Mutational analysis of a minibinder against an SDR family oxidoreductase

The target was an SDR family oxidoreductase, with the sequence: MIDTNLTGIFILSKHMAKSMMKHNRGKIVNISCIRSKIFRPNMAEYAASKAAVVALTSAMALDLAAYNIQVNSVAPGFTYTAMTAKSFDDPKIREFSEGIIPVGRIAKAEDIANTVLFLLSEMADYINGETIFVDGAYRISK

The starting minibinder had the sequence: MSEEPRIRIIETPDGDPILIVGDVAYRVIEILRGRDADGNPVVAVRAERVDDDDDDDPQEVVIIVF

Predicted starting complex, target first:
Amino acid sequence: MIDTNLTGIFILSKHMAKSMMKHNRGKIVNISCIRSKIFRPNMAEYAASKAAVVALTSAMALDLAAYNIQVNSVAPGFTYTAMTAKSFDDPKIREFSEGIIPVGRIAKAEDIANTVLFLLSEMADYINGETIFVDGAYRISK
Amino acid sequence: MSEEPRIRIIETPDGDPILIVGDVAYRVIEILRGRDADGNPVVAVRAERVDDDDDDDPQEVVIIVF
């Protein structure tokens, strides 16, 4: 089940890294985007899916380190996107979400993209196997 | 205005697709699509920056969206 799909994703990831391995240089960013599930009641499934991407990131980073390839991940919190706009345009859902996020607002798509750009840049050359939570301190407040 | 998607792929009429991350453009080399254990889509994009440093050893990037 989950390990079968993680194994398939791991093979996919190594395929995508093949050219980088040959050139001994590259950057991989995983984004753990659990779309449309932010306001679903299954928090255990959400947490398990995010933890799986964190673990995959660490494993990929170790496997590819010898090839000068960095593998990191971005874990977004509540984010305003085209997919979530219907939910967050509801004032009841927006007020609730803003009340449980320590910084008091829902993330913008640019908040996520800026961290992805940073991890893809040369400024992240010595960051490897790390997950950056871009969530306005939400996860540590729970 | 500033609420547009900040990570996106755009099609070009005559060339390779372009991956946009914030204000940075990457020429797409390969896209692979799959699904996780729950059937949710997973997309992997391999690309290189669109700039003048790409002659000898272009920096390739991969983004995988789970």

All structures and effects described here were computed with a predictive model, not measured, and may not reflect real binding.

When R6→K/E30→W/D57→E/V61→M was assessed, it was predicted to underperform the parent, the starting design, by a wide margin. No reliable complex emerged. The parent's E30 had hydrogen-bonded to target H15, and its V61 had packed against target L120. Larger side chains may have disturbed these sites, but no single mutation could be blamed.

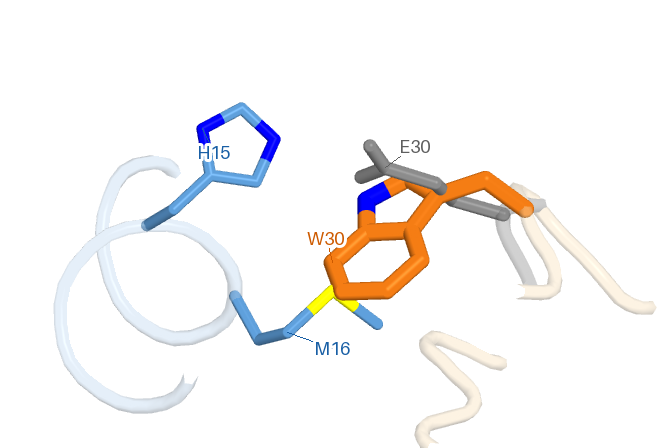
E30→W laid onto the parent's pose near target H15 and M16, with the old side chain in gray, the new one in orange and target residues in blue. Dashes in these pictures mark polar contacts in a single prediction; the text counts only contacts that most of the models share.

The N40→Q/E60→W variant was predicted to bind far worse than the parent, and its placement was also uncertain. Binder N40 had made no stable contact, whereas E60, on the fifth strand, had hydrogen-bonded to target S19 and paired its backbone with target K27. A bulky indole in place of that polar side chain was the likelier cause.

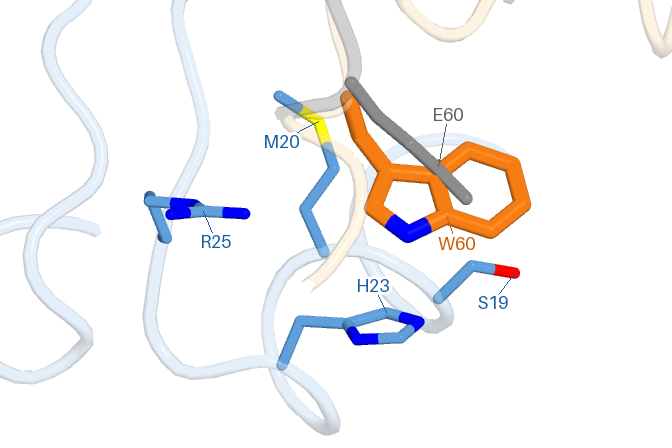
E60→W beside target S19, M20, H23 and R25.

For V45→A/E60→M/I63→P/I64→L, the computed verdict was a severely impaired binder, with no dependable pose. In the parent, the fifth strand had extended the target's sheet, with I64 making backbone hydrogen bonds to target V29 and I31. Proline lacks an amide hydrogen and distorts strands, so it may have broken this pairing, although it was not tested alone.

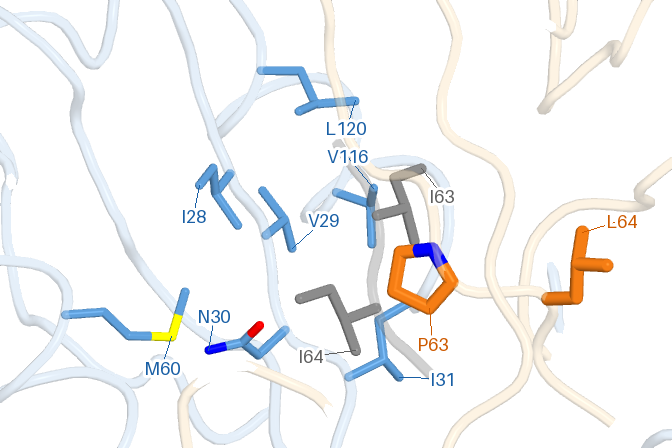
I63→P and I64→L laid onto the parent's pose near target I28, V29, I31 and L120.

The predicted affinity of E30→V/D38→E/N40→Q/V61→L was much lower than the parent's. The model could not place it with confidence. Binder positions 38 and 40 had lacked lasting contacts, so suspicion fell on valine at 30, which cannot hydrogen-bond to target H15, and on leucine at 61, which favors a strand less than valine does.

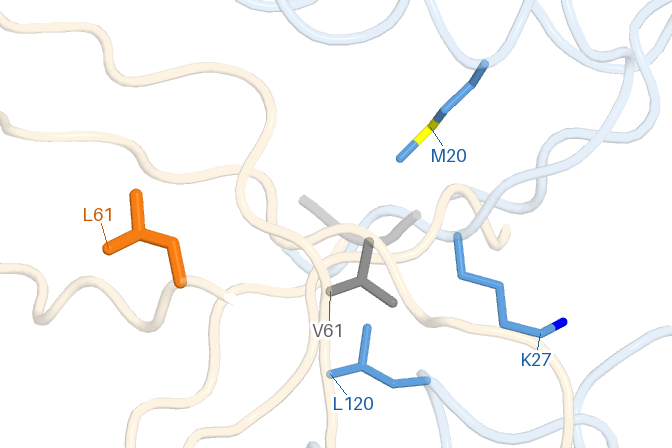
V61→L laid onto the parent's pose near target M20, K27 and L120.

Carrying R46→M/V61→F, the binder was predicted to engage the target less readily. Binder M46 packed on target M16, but F61 lay against target S19, M20 and H23 instead of L120, which binder V62 now contacted. This suggested that the strand had slipped in register. The shifted binder also lost its contacts with target H15 and L12.

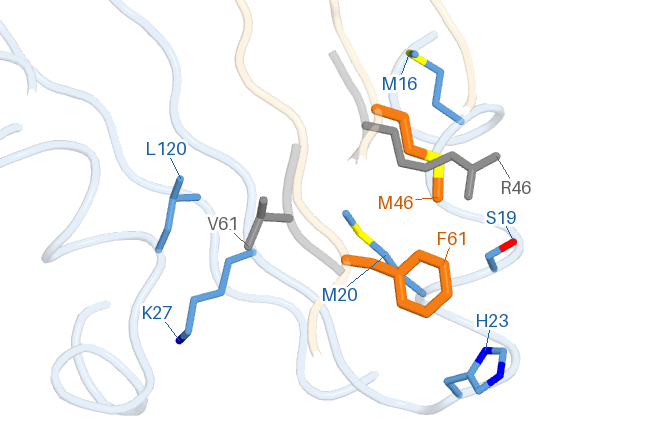
V61→F and R46→M among target M16, S19, M20, H23 and L120.

With A37→N/R46→E in place, modelled binding was far weaker than for the parent. Binder N37, in a loop, only grazed target N5, on which alanine had packed, while E46 settled against target M16. The pose shifted and again lost contacts with target H15 and L12, though which mutation moved it was unclear.

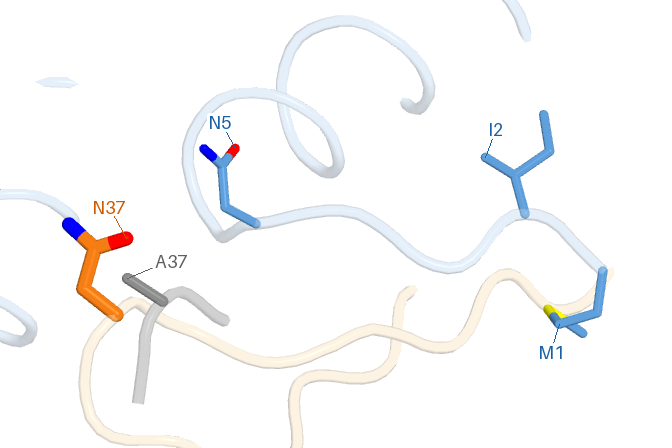
A37→N near target M1, I2 and N5.

On assessment, E60→Q/V62→I was predicted to perform like the parent, and it was not carried forward. Binder Q60 kept the hydrogen bond to target S19, suggesting that this site needed a polar group but no charge. Binder I62 preserved the backbone pairing and the packing on target M16, M20 and I28, and also reached A17.

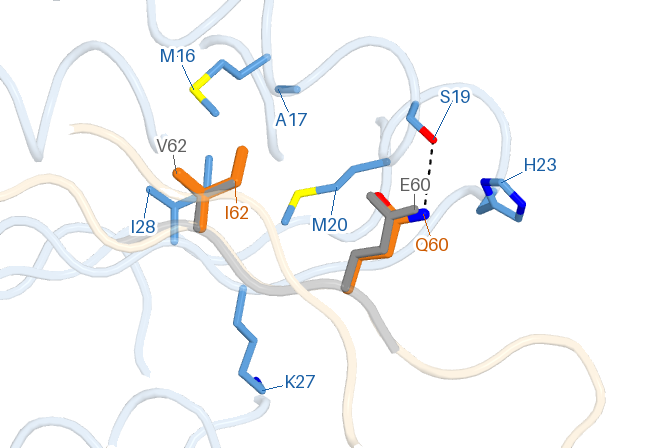
V62→I and E60→Q beside target M16, A17, S19, M20 and I28.

The E30→Y/A37→N variant was predicted to bind worse than the parent. Binder Y30 still packed on target M16 but made no hydrogen bond to H15, and N37 stayed against target N5. Binder L32 and A44 lost contact with target H15 and L12, respectively, and new contacts with target T4 and I9 apparently did not compensate.

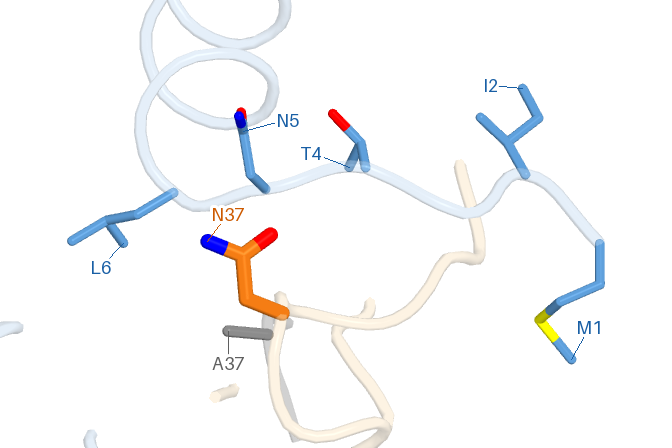
A37→N near target T4, N5 and L6.

The computed verdict on P5→F/V21→I was an improved binder, and it became the parent. Binder P5 had made no persistent contact, but F5 reached from its loop into a largely nonpolar site formed by target I31, C33, P76, T79, T81 and I112. The neighboring binder E4 gained a hydrogen bond to target T81. Since I21 kept valine's partners, target A113, V116 and L117, burial of the aromatic ring was the more plausible source of the gain.

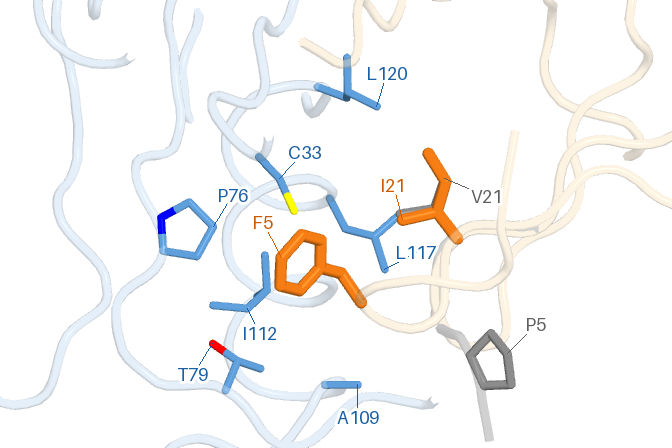
P5→F and V21→I near target C33, P76, T79, I112 and L117, with the old binder laid onto the new pose.

The modelled affinity of G22→M/D57→T/V62→K/F66→E was far below that of the new parent. No trustworthy pose was obtained. The parent's V62 had packed on target M16, M20 and I28, and its F66 on target I9, V53 and L56. Burying charges against such nonpolar surfaces is costly and probably contributed, though neither was introduced alone.

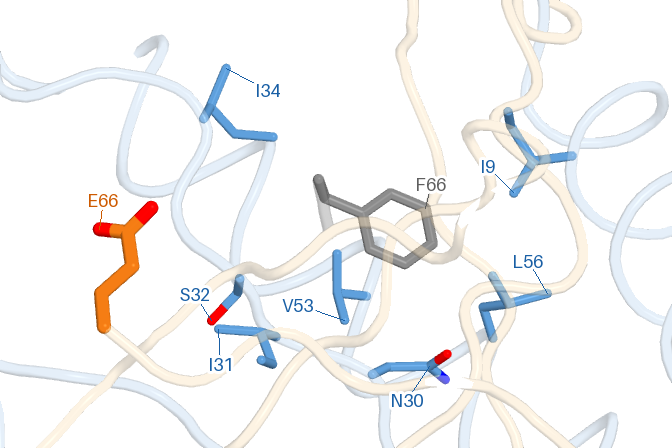
F66→E laid onto the parent's pose near target I9, N30, V53 and L56.

Bearing R46→L/I64→T, the binder was expected to engage the target as readily as before, and the parent was retained. Binder T64 gave up packing on target S13 and I28 for N30 but kept the backbone bonds to target V29 and I31, as suits another β-branched residue. Binder L46 only brushed target M16, on which arginine had packed.

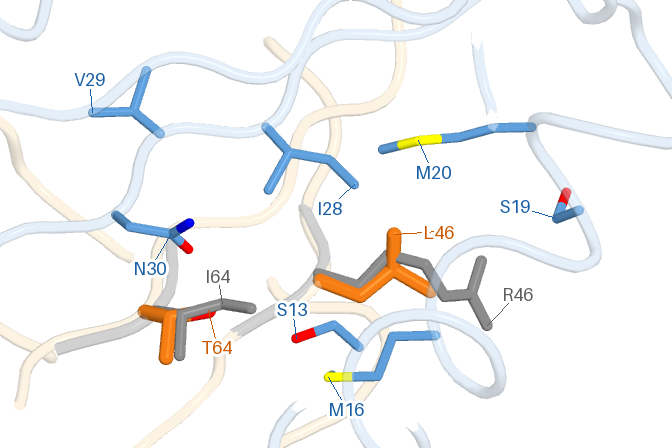
I64→T and R46→L near target S13, M16, I28, V29 and N30.

With E4→D/E30→Q in place, predicted binding was about the same as for the parent, which was kept. The shorter binder D4 lost the hydrogen bond to target T81, and Q30 lost that to target H15 while still packing on M16. Neither bond therefore seemed essential, and loss of the H15 bond alone was unlikely to explain the earlier setbacks involving position 30.

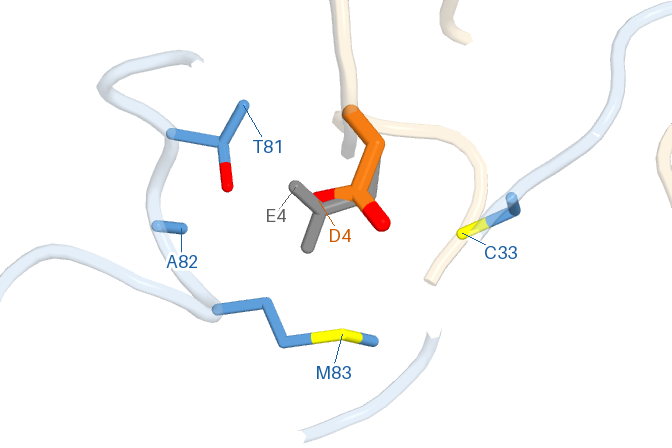
E4→D near target T81, A82 and M83.

When D57→Q/V65→F was assessed, it was predicted to match the parent and was not adopted. Binder Q57 lost a backbone hydrogen bond to target R25, while F65 packed on target I31, which valine had only skimmed. The effects were either small or offset each other.

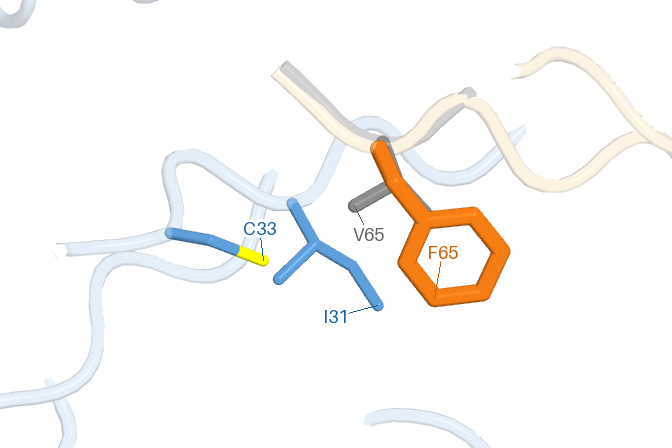
V65→F beside target I31 and C33.

The R6→Q/F66→A variant was expected to bind about as well as the parent, which again remained. Binder Q6 kept arginine's contacts with target A109 and E110. Binder A66 lost packing on target N30, V53 and L56 but retained I9 and the backbone bonds to I31 and C33, and binder R46 gained a hydrogen bond to target S19. The terminal ring thus appeared dispensable as long as the backbone stayed paired.

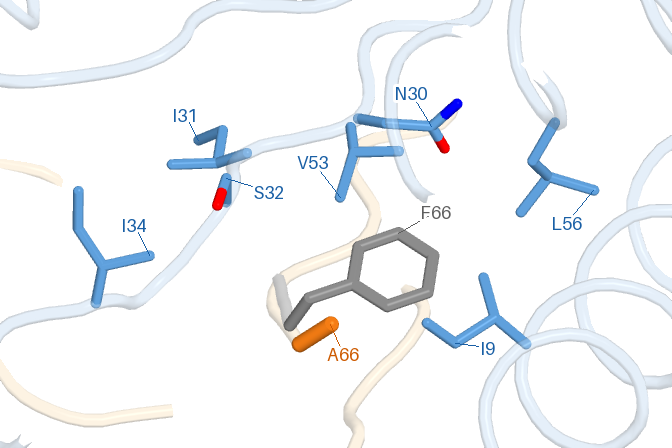
F66→A near target I9, N30, I31, V53 and L56.

For G22→V/A37→N/D57→V/Q59→D, the computed verdict was an impaired binder. The new contacts did not readily explain this, since binder V22 packed on target A113, N114 and L117, and D59 formed a salt bridge with target R25, on which V57 also packed. However, binder F5 and I21 lost contact with target I31 and V116, respectively. Binder N37, which exchanged a backbone bond with target T4 for a bond to D3, had also been present in two earlier variants predicted to be weaker.

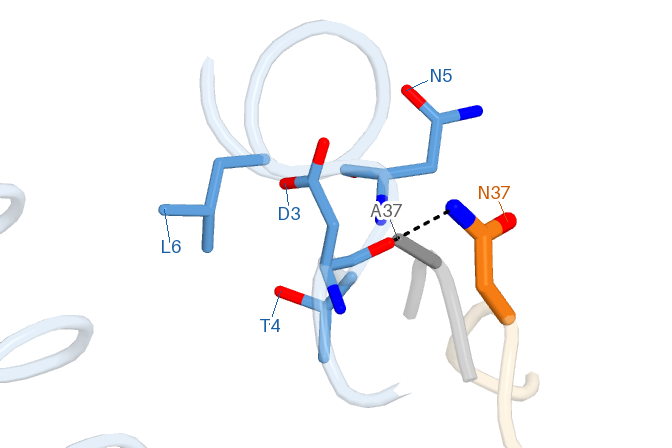
A37→N beside target D3, T4, N5 and L6.

The predicted affinity of Y26→F/D57→Y/V61→I/V62→I was higher than the parent's, and these mutations were kept. Binder Y57 left target R25 to pack on L117, L120 and S121, while the adjacent binder D56 gained a backbone bond to target E122 and P58 packed on target K27. Binder I61 stayed on target L120, I62 added target A17, and F26 drew back from target L117. Binder E60 lost its backbone bond to target K27. Because I62 had earlier appeared in a neutral variant, the tyrosine's new nonpolar packing was the likeliest contributor, although it was not isolated.

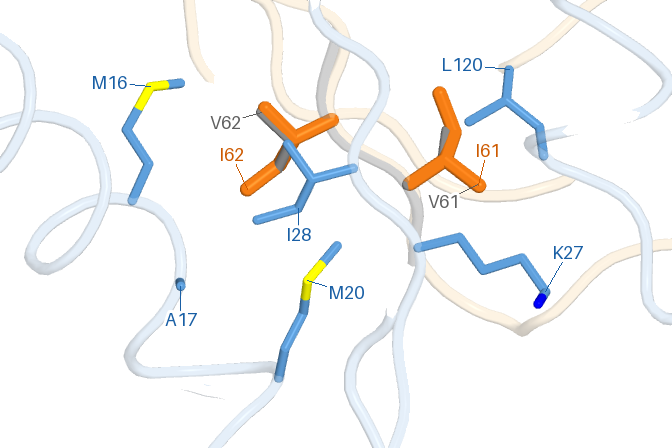
V62→I and V61→I among target M16, A17, M20, I28 and L120.

The best design overall therefore carried P5→F/V21→I/Y26→F/D57→Y/V61→I/V62→I. It had a confidently modelled interface and was predicted to bind far better than the starting design. Its sequence was: MSEEFRIRIIETPDGDPILIIGDVAFRVIEILRGRDADGNPVVAVRAERVDDDDDDYPQEIIIIVF

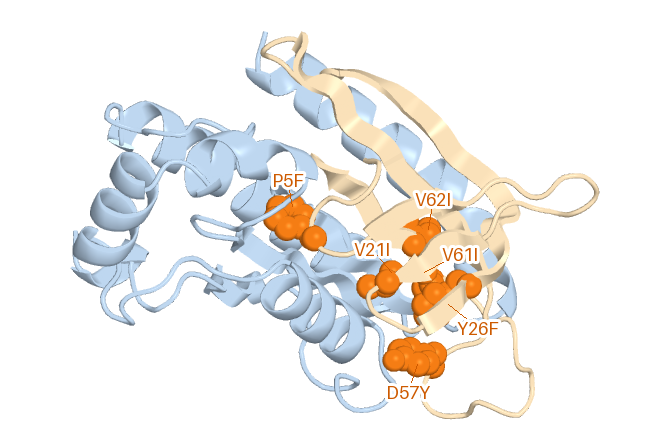
The final complex, with the target in pale blue, the binder in pale orange and side chains that differ from the start as orange spheres.

Taken together, the predictions favored a binder that extended the target's sheet, pairing the backbone of positions 62, 64 and 66 with target K27, V29, I31 and C33. Along this strand they favored valine or isoleucine at 61 and 62, against target L120 and the M16, M20 and I28 patch, and glutamate or glutamine at 60, facing target S19. Both improvements included an aromatic residue in a loop, F5 near target P76 and I112, and Y57 on target L117 and L120. An aliphatic residue at binder position 21 covered target A113, V116 and L117, while positions 4, 6, 64 and 65 tolerated some change.

The predictions disfavored variants with proline in the pairing strand, charges at binder positions 62 and 66, tryptophan or methionine at 60, methionine, leucine or phenylalanine at 61, aromatic residues or valine at 30, and asparagine at 37. Since each of these was tested only alongside other mutations, their individual costs remained inferences.